# Antibody Fv variants against a DUF4019 domain

The surface the binder covers is a face of β-strands, bordered by helices that carry several phenylalanines and by a loop rich in aspartate, serine and threonine. It belongs to a DUF4019 domain-containing protein from Comamonadaceae. Structures and binding effects alike come from a structure prediction model, so they are presumably reasonable estimates, but none has been measured.

Target sequence: MKPFLPHFLAACTLALAGSCALAQDGSSADELIQAGLGSLKQIDENRAGEIWDTASAFVKTRFPKAEFVANTQRSRQTVGVVARRDWASVTRIRYLDDSTGIPAGLYANVDFATRLTNDKTVFEKVSFRLEPQGWRLTGYVPRENQ

Starting Fv: VH: QVQLVQSGAEVKKPGSSVKVSCKASGGSISDSAVSWVRQAPGQGLEWMGWIVPSLGSENYAQKFQGRVIITADESSNTAYMELNSLKSEDTAVYYCAKLKAIAAIFNVYSIHLLFPIWGQGTMVTVSS VL: DIVLTQTPLSLPVSLGDQASISCRSSQSLLHSDGNTYLHWYLQKPGQSPKLLIYKVSNRYSGVPDRFSGSGSGTDFTLKISRVEAEDLGVYFCSQSLDPGTATFGAGTKLELK

Computed backbone of the complex, before any changes:
């Protein structure tokens, strides 16, 4: 326990299965990574319409479904054939006001390092807003090199 | 508390180019919208364009399209504005201005611009 | 391009006066999301601009309550209930109706008589 400190390790480690799953504010990195992978699967399968159907109200107001689907597919077409995805980072962002037309609230960016079948790596950013029913996608942006 | 520190004043000949730097501290530019705004002596403010480095997105005011290049170096936390083919009417103070961090939203056009954070300004003088 | 016209261009005041600055837009600044994207900045002598008011009437953090904004559509007003020396400078209105773009008014210089 001295490399791990016996009293903190005993409390944290042994309670982790239940207690860490009760992470507050829906801020669990694992929850966001799984939401990102789920969204990427839908995008890979040309199911961006389903993403829009469950999107935040402000996303639906700002982006007609047809525009959202077309833009998502266009962005995804720049990536190519995916071999695997590894998450690279999870960043939380809090907006305190709506000054830019974006609702106040808790947002998150999840970045994936995406290996293509041609051995190149690109980065895919998936962004979410925390809503009463969980994390809802707000953006998908692939790019070379991060 | 984010701060923006710009490069020093420059004197340029007509037809040349200038590249102004804007280094951020106290926060990252990667998930930020960084704009450039200029002010000719005794004149008002003129928005030139912006970049969001982490989204790979930039947009330019129509007046400057083709003459301005806005870039960023995320590793040095620095944004740049390059203005080409300088004329005497380009004599101005050039400001960088920034939003706080932003989430990815489906294209940069979903953000209504606001400038809560400003650099100190860089005087660029174009004279023959 | 959306043109913002400010009046007056120069506003001489005494300290303690009420001041009123007008901004008129060439088109409505009401967005389909229900917001009106008209903002106010102050540039004090020798300083960078500072945000005062966003979306017509919302004071930015740290802005004293003697500043108030009002208006709708194309006609907007910034009021200062009691001018203090630190309020002297040039006031700009700005619009960001179309996402990813902005324009500014020419400015109103608030100065001592």
């Amino acid at each position: 326990m001295k490399p791990f400190l016996p009293h903190f390790l005993a409390a944290c480690t042994l309670a982790l299965a239940g207690s860490c799953a009760l992470a507050q504010d829906g801020s669990s990195a694992d929850e966001l990574i799984q939401a990102g992978l789920g969204s990427l699967k839908q995008i890979d399968e040309n199911r961006a319409g389903e993403i829009w159907d469950t999107a935040s109200a402000f996303v639906k107001t700002r982006f007609p479904k047809a525009e959202f689907v077309a833009n998502t597919q266009r962005s995804r077409q720049t990536v190519g054939v995916v071999a695997r995805r590894d998450w690279a980072s999870v960043t939380r962002i809090r907006y305190l006001d709506d000054s830019t037309g974006i609702p106040a609230g808790l947002y998150a960016n999840v970045d994936f390092a995406t290996r293509l079948t041609n051995d190149k790596t690109v980065f895919e950013k998936v962004s979410f807003r925390l809503e009463p029913q969980g994390w809802r996608l707000t953006g998908y942006v692939p790019r070379e090199n991060q | 508390q984010v701060q923006l520190v710009q490069s020093g004043a420059e004197v340029k000949k007509p037809g040349s180019s200038v590249k102004v730097s804007c280094k951020a501290s106290g926060g990252s530019i990667s998930d930020s919208a960084v704009s450039w705004v200029r002010q000719a002596p005794g004149q008002g403010l003129e928005w030139m364009g912006w970049i969001v480095p982490s989204l790979g997105s930039e947009n330019y005011a129509q007046k400057f399209q083709g003459r301005v290049i806005i870039t960023a170096d995320e590793s040095s936390n620095t944004a740049y504005m390059e203005l080409n083919s300088l004329k005497s009417e380009d004599t101005a103070v050039y400001y960088c201005a920034k939003l706080k961090a932003i989430a990815a939203i489906f294209n940069v056009y979903s953000i209504h611009l606001l400038f809560p954070i400003w650099g100190q300004g860089t005087m660029v003088t174009v004279s023959s | 391009d959306i043109v913002l016209t400010q009046t007056p261009l120069s506003l001489p005041v005494s300290l303690g006066d009420q001041a009123s600055i007008s901004c008129r837009s060439s088109q409505s600044l009401l967005h389909s999301d229900g917001n009106t994207y008209l903002h106010w900045y102050l540039q004090k002598p020798g300083q960078s601009p500072k945000l005062l008011i966003y979306k017509v009437s919302n004071r930015y953090s740290g802005v004293p309550d003697r500043f108030s904004g009002s208006g709708s559509g194309t006609d907007f007003t910034l009021k200062i209930s009691r001018v203090e020396a630190e309020d002297l400078g040039v006031y700009f209105c700005s619009q960001s109706l179309d996402p990813g773009t902005a324009t500014f008014g020419a400015g109103t210089k608030l100065e001592l008589k």

Numbering is sequential along each chain and follows no antibody scheme. Binder residues are labelled heavy or light, and unlabelled residues belong to the target.

Initially, CDR-H3 reaches across the strands to Phe58 and Phe63, and CDR-H2 meets Lys125, Val141 and Arg143. The light chain and the base of CDR-H3 flank the target's Asp97–Gly101 loop. Each variant is made from, and compared with, the best design so far.

## The Asp97–Gly101 loop and the CDR-H2 edge

The first variant combines heavy K100Q, L114Q and P116H in CDR-H3. Heavy Leu114 rests against Ser99, while heavy Lys100 and Pro116 have no consistent partner. Predicted binding is improved, and all three mutations are carried forward. Heavy Gln114 lies against Ser99 and Thr100 and hydrogen-bonds to the Ser99 backbone, heavy His116 also bonds to Ser99, and heavy Gln100 stays free. Polar partners plausibly suit this polar loop, outweighing hydrogen bonds lost to Asn109 and Arg143.

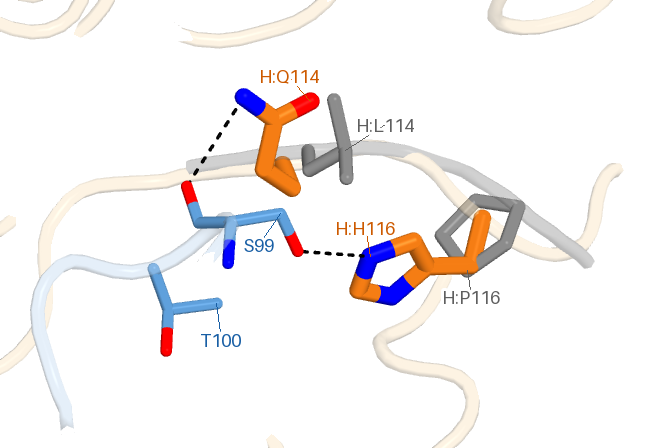
Heavy L114Q and P116H beside Ser99 and Thr100, with old side chains gray, new ones orange and target residues blue. Only one of the repeated predictions is pictured each time, with dashes for its possible hydrogen bonds; the text goes by what most predictions agree on, which may be fewer bonds.

Heavy S54G and H112R come next, with light Y37G. The heavy Ser54 backbone bonds to Arg143, heavy His112 lies against Thr100 and pairs with it backbone to backbone, and light Tyr37 covers Gly101. Computed binding drops sharply, and the model cannot place the antibody reliably. Removing the ring over Gly101 may be costly, although the three effects cannot be separated.

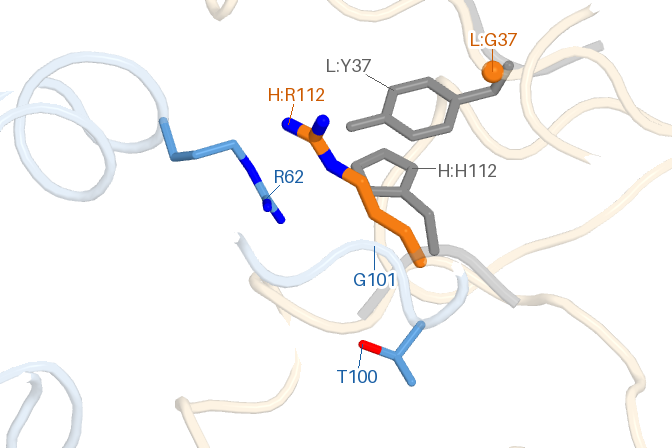
Heavy H112R and light Y37G with Arg62, Thr100 and Gly101.

Heavy I111Q alone alters a CDR-H3 residue that leans on Thr100. It is predicted to destabilize the complex severely, leaving no dependable binding mode. The branched, nonpolar isoleucine probably fits against the threonine or supports CDR-H3 in a way that flexible, polar glutamine cannot.

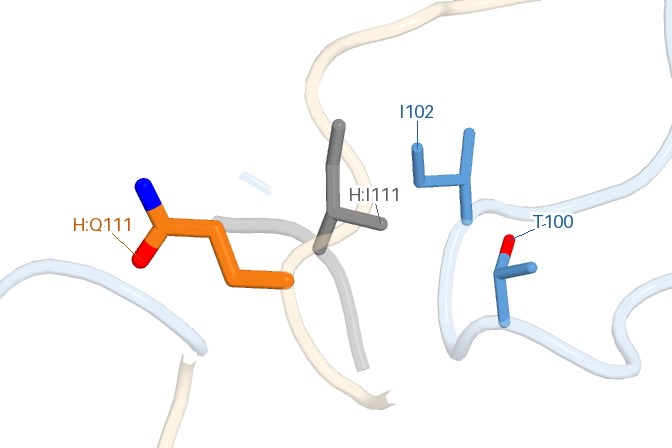
Heavy I111Q near Thr100 and Ile102.

Another variant joins heavy S54N, I111R and H116Y, at positions that contact Arg143, Thr100 and Ser99, respectively. Predicted binding is greatly reduced, and the docking becomes uncertain. Given the glutamine result, losing heavy Ile111 could be explanation enough.

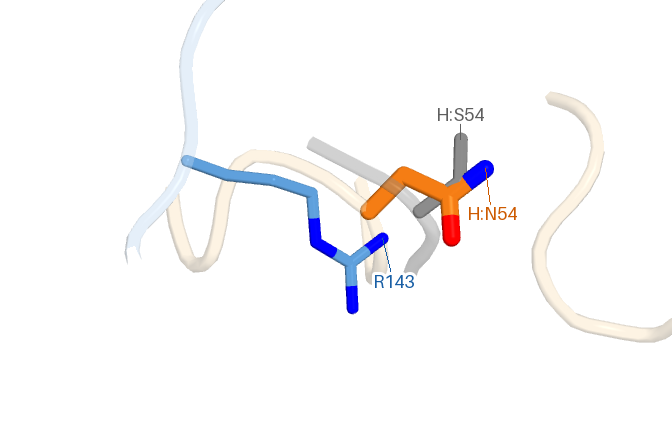
Heavy S54N beside Arg143.

Heavy S57T adds a methyl group to a CDR-H2 residue with no regular target contact. Computed binding is essentially unchanged, and the mutation is not kept. The threonine also stays clear of the target, and a new contact between heavy Phe106 and Phe63 brings no evident gain.

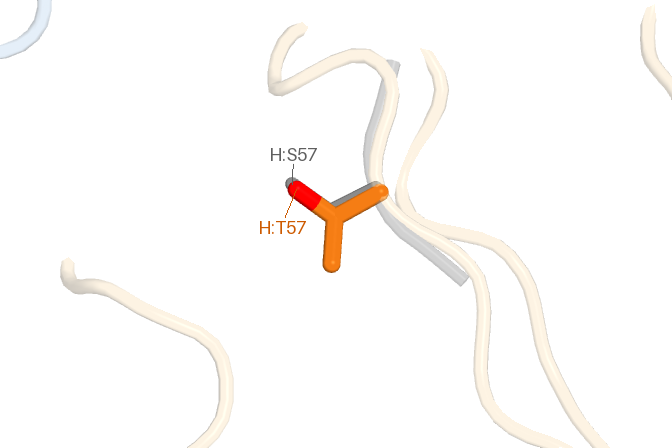
Heavy S57T, with no target residue close enough to be drawn.

## CDR-H3 between the strands and the loop

Heavy A103G, F106I and H112R are tested together. Heavy Ala103 touches Tyr95 and bonds to it through its backbone, heavy Phe106 rests on Thr138, and heavy His112 pairs with Thr100. Computed binding falls steeply, with no trustworthy arrangement of the partners. Glycine may loosen CDR-H3, or β-branched isoleucine may crowd the strand, but neither idea is tested separately.

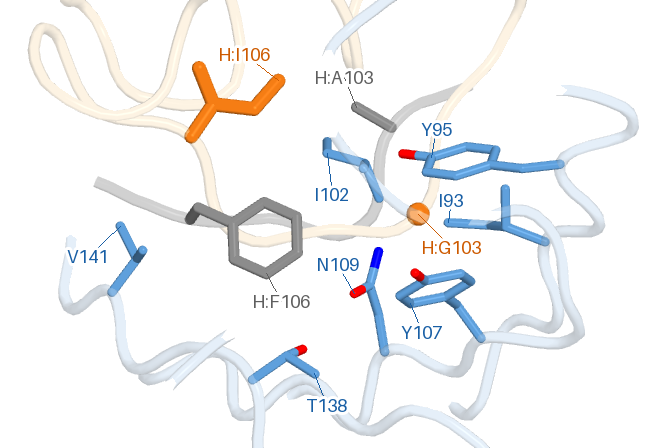
Heavy F106I and A103G among target residues including Tyr95, Tyr107 and Thr138.

Heavy L99D replaces a leucine at the base of CDR-H3 that contacts Thr100. This mutation is predicted to destabilize the complex strongly, and no convincing pose remains. A carboxylate is probably expensive to bury here, particularly near a loop that already carries Asp97 and Asp98.

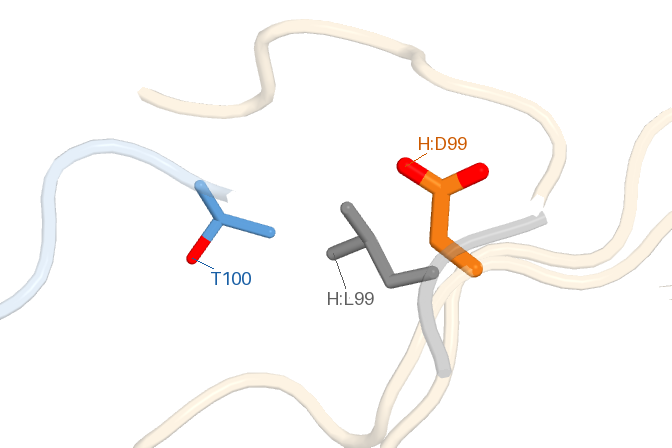
Heavy L99D beside Thr100.

The next variant carries heavy P53I, heavy A103L and light D33K. Heavy Pro53 grazes Arg143, heavy Ala103 sits against and bonds to Tyr95, and light Asp33 forms a salt bridge with Arg62. Predicted binding is reduced. Heavy Leu103 contacts Tyr95, Ile102 and Tyr107 without the hydrogen bond, while the other new residues find no partner. The antibody moves, gaining contacts with Ile93, Tyr95 and Leu96 but losing others with Thr100, Gly101 and Arg143. Both the added bulk and the broken salt bridge may contribute.

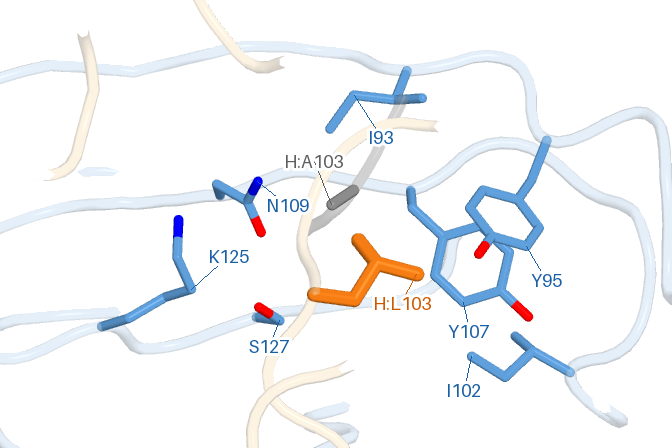
Heavy A103L among target residues including Tyr95, Ile102 and Tyr107.

Heavy A101I and Q114H are combined with light H39Y. Heavy Ala101 touches Tyr95, heavy Gln114 engages Ser99 and Thr100, and light His39 only brushes Ser99. Computed binding stays about level, so the best design so far stands. Heavy Ile101 makes marginal contact with Tyr95. Heavy His114 and light Tyr39 both hydrogen-bond to Ser99, but heavy His116 ceases to, which suggests an exchange of partners with little net benefit.

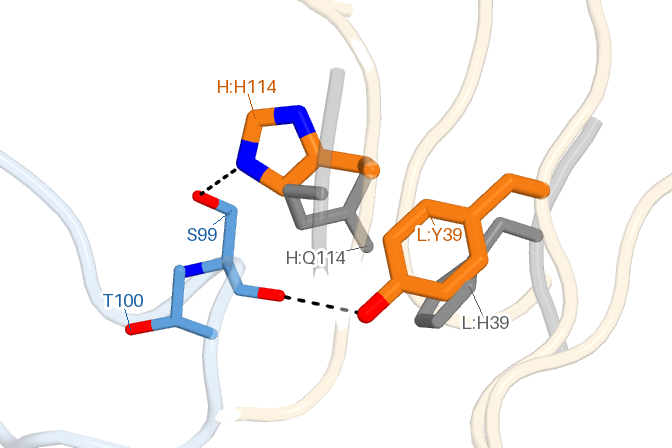
Heavy Q114H and light H39Y beside Ser99 and Thr100.

Heavy I102R, heavy S110T and light N35D follow. The backbones of heavy Ile102 and Ser110 bond to Tyr95 and Arg62, respectively, and light Asn35 is in faint contact with Gly101. Predicted binding is much reduced, and the antibody's position is unresolved. The new charges or the threonine's branch may disturb the fit, but the contacts do not single out a cause.

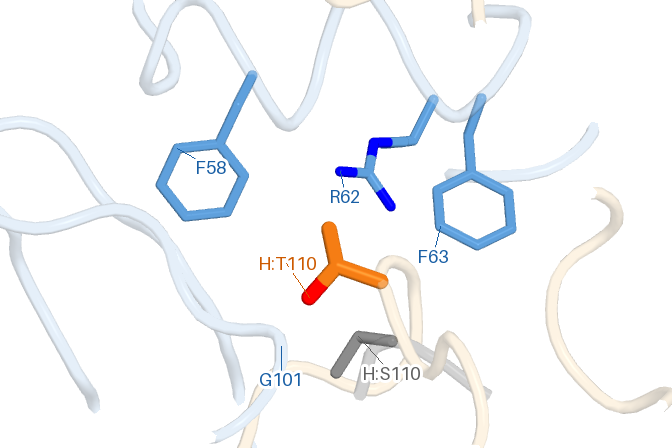
Heavy S110T with Phe58, Arg62, Phe63 and Gly101.

## The CDR-H3 tip and its surroundings

Heavy A101G and F106G remove side chains that contact Tyr95 and Thr138, respectively. They come with light D98K, at a CDR-L3 position without a lasting target contact. Computed binding goes up substantially, and this becomes the best design so far. Heavy Gly106 forms backbone-to-backbone hydrogen bonds with Thr138 and Tyr140, and the heavy Gly101 backbone bonds to Tyr95. Light Lys98 remains unengaged. Heavy Asp31 and Pro53 regain bonds to Asn109 and Arg143, though heavy Asp31 also nears the like-charged Asp111. Glycine plausibly lets the main chain approach the strand more closely than phenylalanine or isoleucine would, but no mutation here can be credited individually.

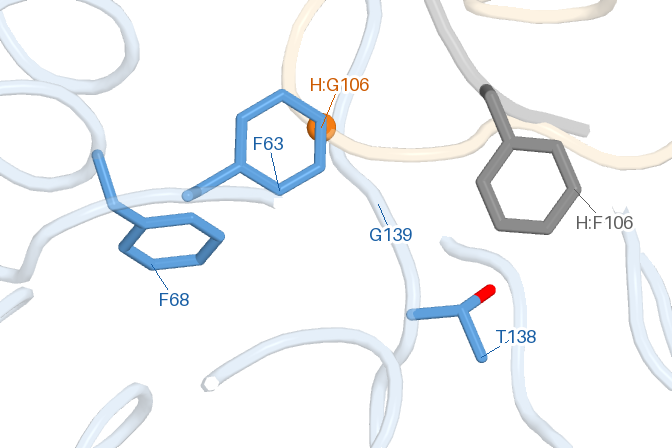
Heavy F106G with Phe63, Phe68, Thr138 and Gly139.

Heavy A103Y and I111M are then tried with light Y54D. Heavy Ala103 bonds to Tyr95 and touches Tyr107, heavy Ile111 contacts Thr100 and Ile102, and light Tyr54 lies along Asp97 and Ser99. The set is predicted to destabilize the complex greatly, and no reliable pose emerges. Each mutation is suspect: tyrosine may overfill the alanine's space, methionine lacks isoleucine's branched shape, and aspartate would put negative charge beside Asp97.

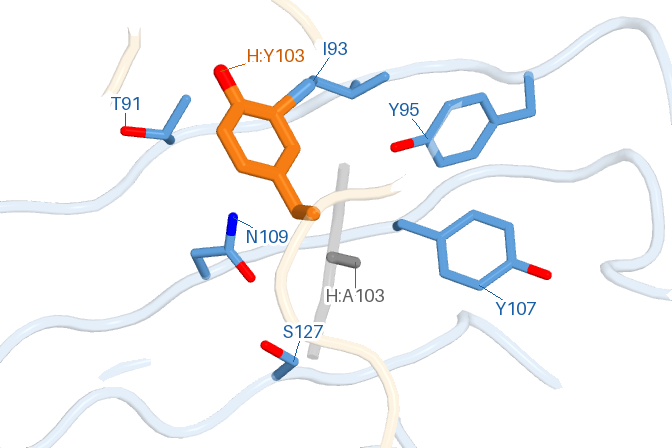
Heavy A103Y among target residues including Ile93, Tyr95 and Tyr107.

Heavy S54G, L55M and V108S form the next variant. The heavy Ser54 backbone bonds to Arg143, heavy Leu55 lies against Lys125 and Val141, and heavy Val108 skims Val141. Predicted binding is about unchanged, and the variant is set aside. Heavy Gly54 keeps the backbone bond, which needs no side chain, so this mutation is less likely to explain the earlier loss. Heavy Met55 only grazes Arg143, and heavy Ser108 still skims Val141. New hydrogen bonds from heavy Asn107 to Thr72 and Tyr140 may offset the looser CDR-H2 contact.

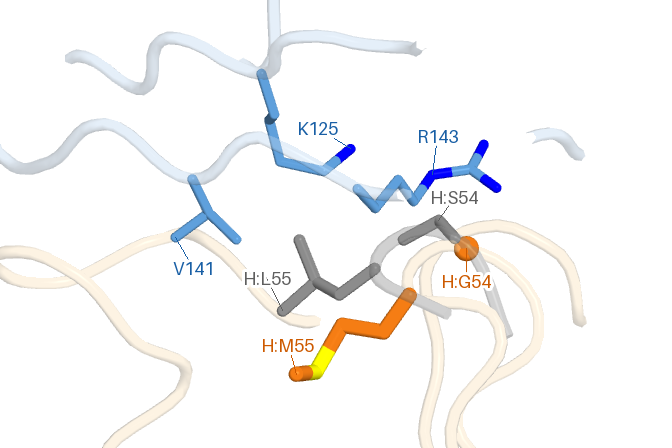
Heavy L55M and S54G with Lys125, Val141 and Arg143.

## Thr100 and the helical border

Heavy H112R is now made alone, replacing the histidine that lies against Thr100 and pairs with its backbone. Predicted binding is improved, and the mutation is retained. The arginine stays against Thr100 and hydrogen-bonds to its backbone. Heavy Gln100 gains a bond to the Leu96 backbone and heavy Asn107 one to Thr72, while heavy Pro53 and Ala103 lose theirs to Arg143 and Tyr95. A long, positive hydrogen-bond donor may suit this acidic loop. The earlier losses in variants containing it probably reflect the accompanying mutations or the different CDR-H3 background.

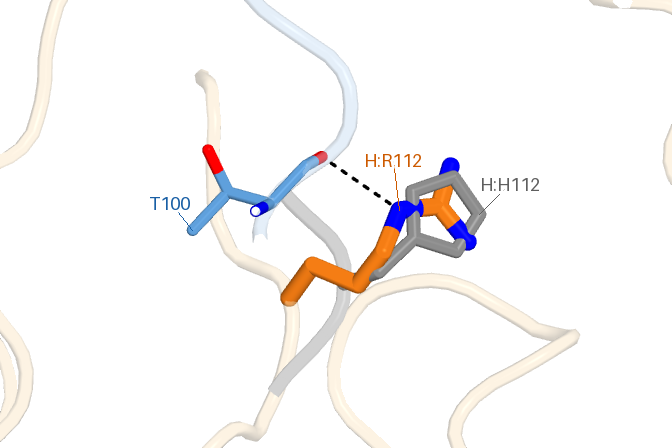
Heavy H112R beside Thr100.

Heavy I105M and N107S are paired with light Y37E. Heavy Ile105 nestles among Phe58, Phe63 and Ile102, and light Tyr37 covers Gly101. Heavy Asn107 rests on Asn71 and bonds to Thr72 and the Tyr140 backbone. Computed binding goes down heavily, without a credible docked structure. Serine may be too short to bridge helix and strand, although the altered hydrophobic fit and the missing ring could matter as much.

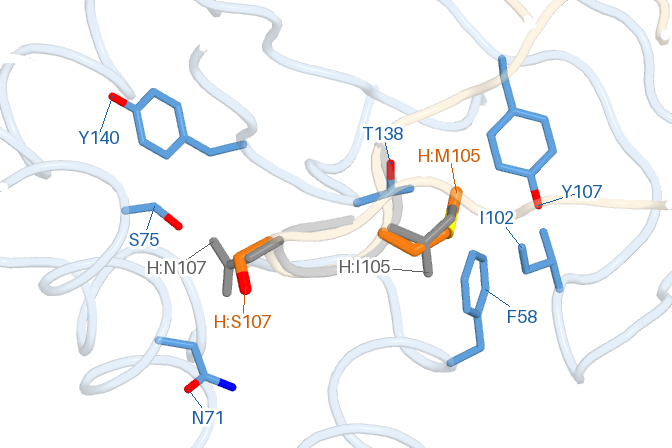
Heavy I105M and N107S among target residues including Phe58, Asn71, Ile102 and Tyr140.

Heavy G101N, heavy N107L and light Y54V change the residues that bond to Tyr95, link Thr72 with Tyr140, and lie along Asp97 and Ser99, respectively. Predicted binding is far weaker, and the model settles on no clear orientation. Leucine cannot reproduce an amide's hydrogen bonds, and valine offers the loop less surface than tyrosine. Bulk at heavy position 101 is a less obvious cause, since isoleucine was tolerated there in an earlier background.

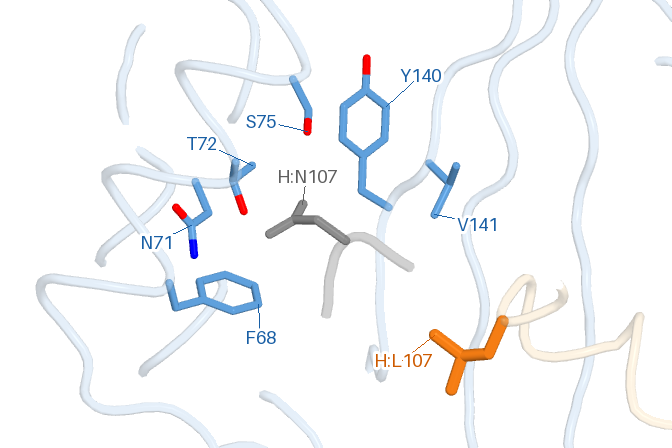
Heavy N107L among target residues including Asn71, Thr72 and Tyr140.

Heavy N107L is also combined with heavy D31Q and light Y60F. Heavy Asn107 links Thr72 with Tyr140, whereas heavy Asp31 merely brushes Thr91 and Ile93, as light Tyr60 does Asp97. Computed binding declines markedly. Heavy Leu107 contacts Phe63 in place of the asparagine's partners, and heavy Gln100 loses its bond to Leu96. Heavy Gln31 and light Phe60 remain peripheral, so the missing asparagine is the likeliest cause, though it is not isolated.

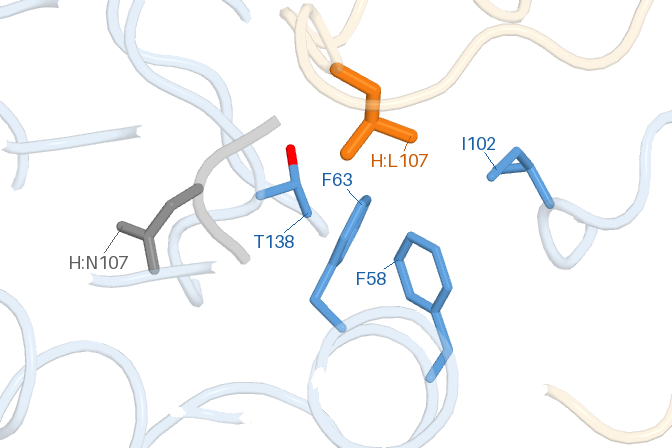
Heavy N107L with Phe58, Phe63, Ile102 and Thr138.

## What the predictions favor on this surface

The best design overall carries heavy K100Q, A101G, F106G, H112R, L114Q and P116H, together with light D98K. Its interface is modelled with confidence, and its predicted binding is much improved over the start.

Final Fv: VH: QVQLVQSGAEVKKPGSSVKVSCKASGGSISDSAVSWVRQAPGQGLEWMGWIVPSLGSENYAQKFQGRVIITADESSNTAYMELNSLKSEDTAVYYCAKLQGIAAIGNVYSIRLQFHIWGQGTMVTVSS VL: DIVLTQTPLSLPVSLGDQASISCRSSQSLLHSDGNTYLHWYLQKPGQSPKLLIYKVSNRYSGVPDRFSGSGSGTDFTLKISRVEAEDLGVYFCSQSLKPGTATFGAGTKLELK

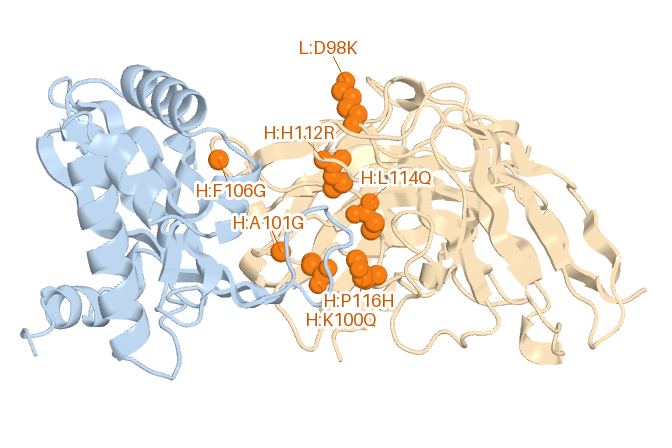
The final complex, with the target pale blue, the binder pale orange and side chains that differ from the start as orange spheres.

On the strands, the predictions favor small CDR-H3 residues whose backbones can hydrogen-bond to the target: heavy Gly101 to Tyr95, and heavy Ala104 and Gly106 to the Thr138–Tyr140 stretch. Alanine appears preferable at heavy position 103, although its replacements were tested only in combinations. Toward the helices, heavy Ile105 supplies a nonpolar side chain for Phe58, Phe63 and Ile102, and heavy Asn107 supplies an amide between Thr72 and Tyr140.

Along the Asp97–Gly101 loop, the favored partners are hydrogen-bond donors such as heavy Gln100, Arg112 and His116, with heavy Gln114 against Ser99 and light Lys55 paired with Asp98. Light Tyr37 and Tyr54 provide aromatic cover, and every variant lacking either has much weaker predicted binding, though always with other mutations present. CDR-H2 appears more tolerant of modest changes.

The clearest things to avoid, each shown by a single mutation, are an acid in place of heavy Leu99 and a polar amide in place of heavy Ile111. With less certainty, the predictions also argue against crowding the strands, adding negative charge beside the acidic loop and giving up the hydrogen bonds of heavy Asn107.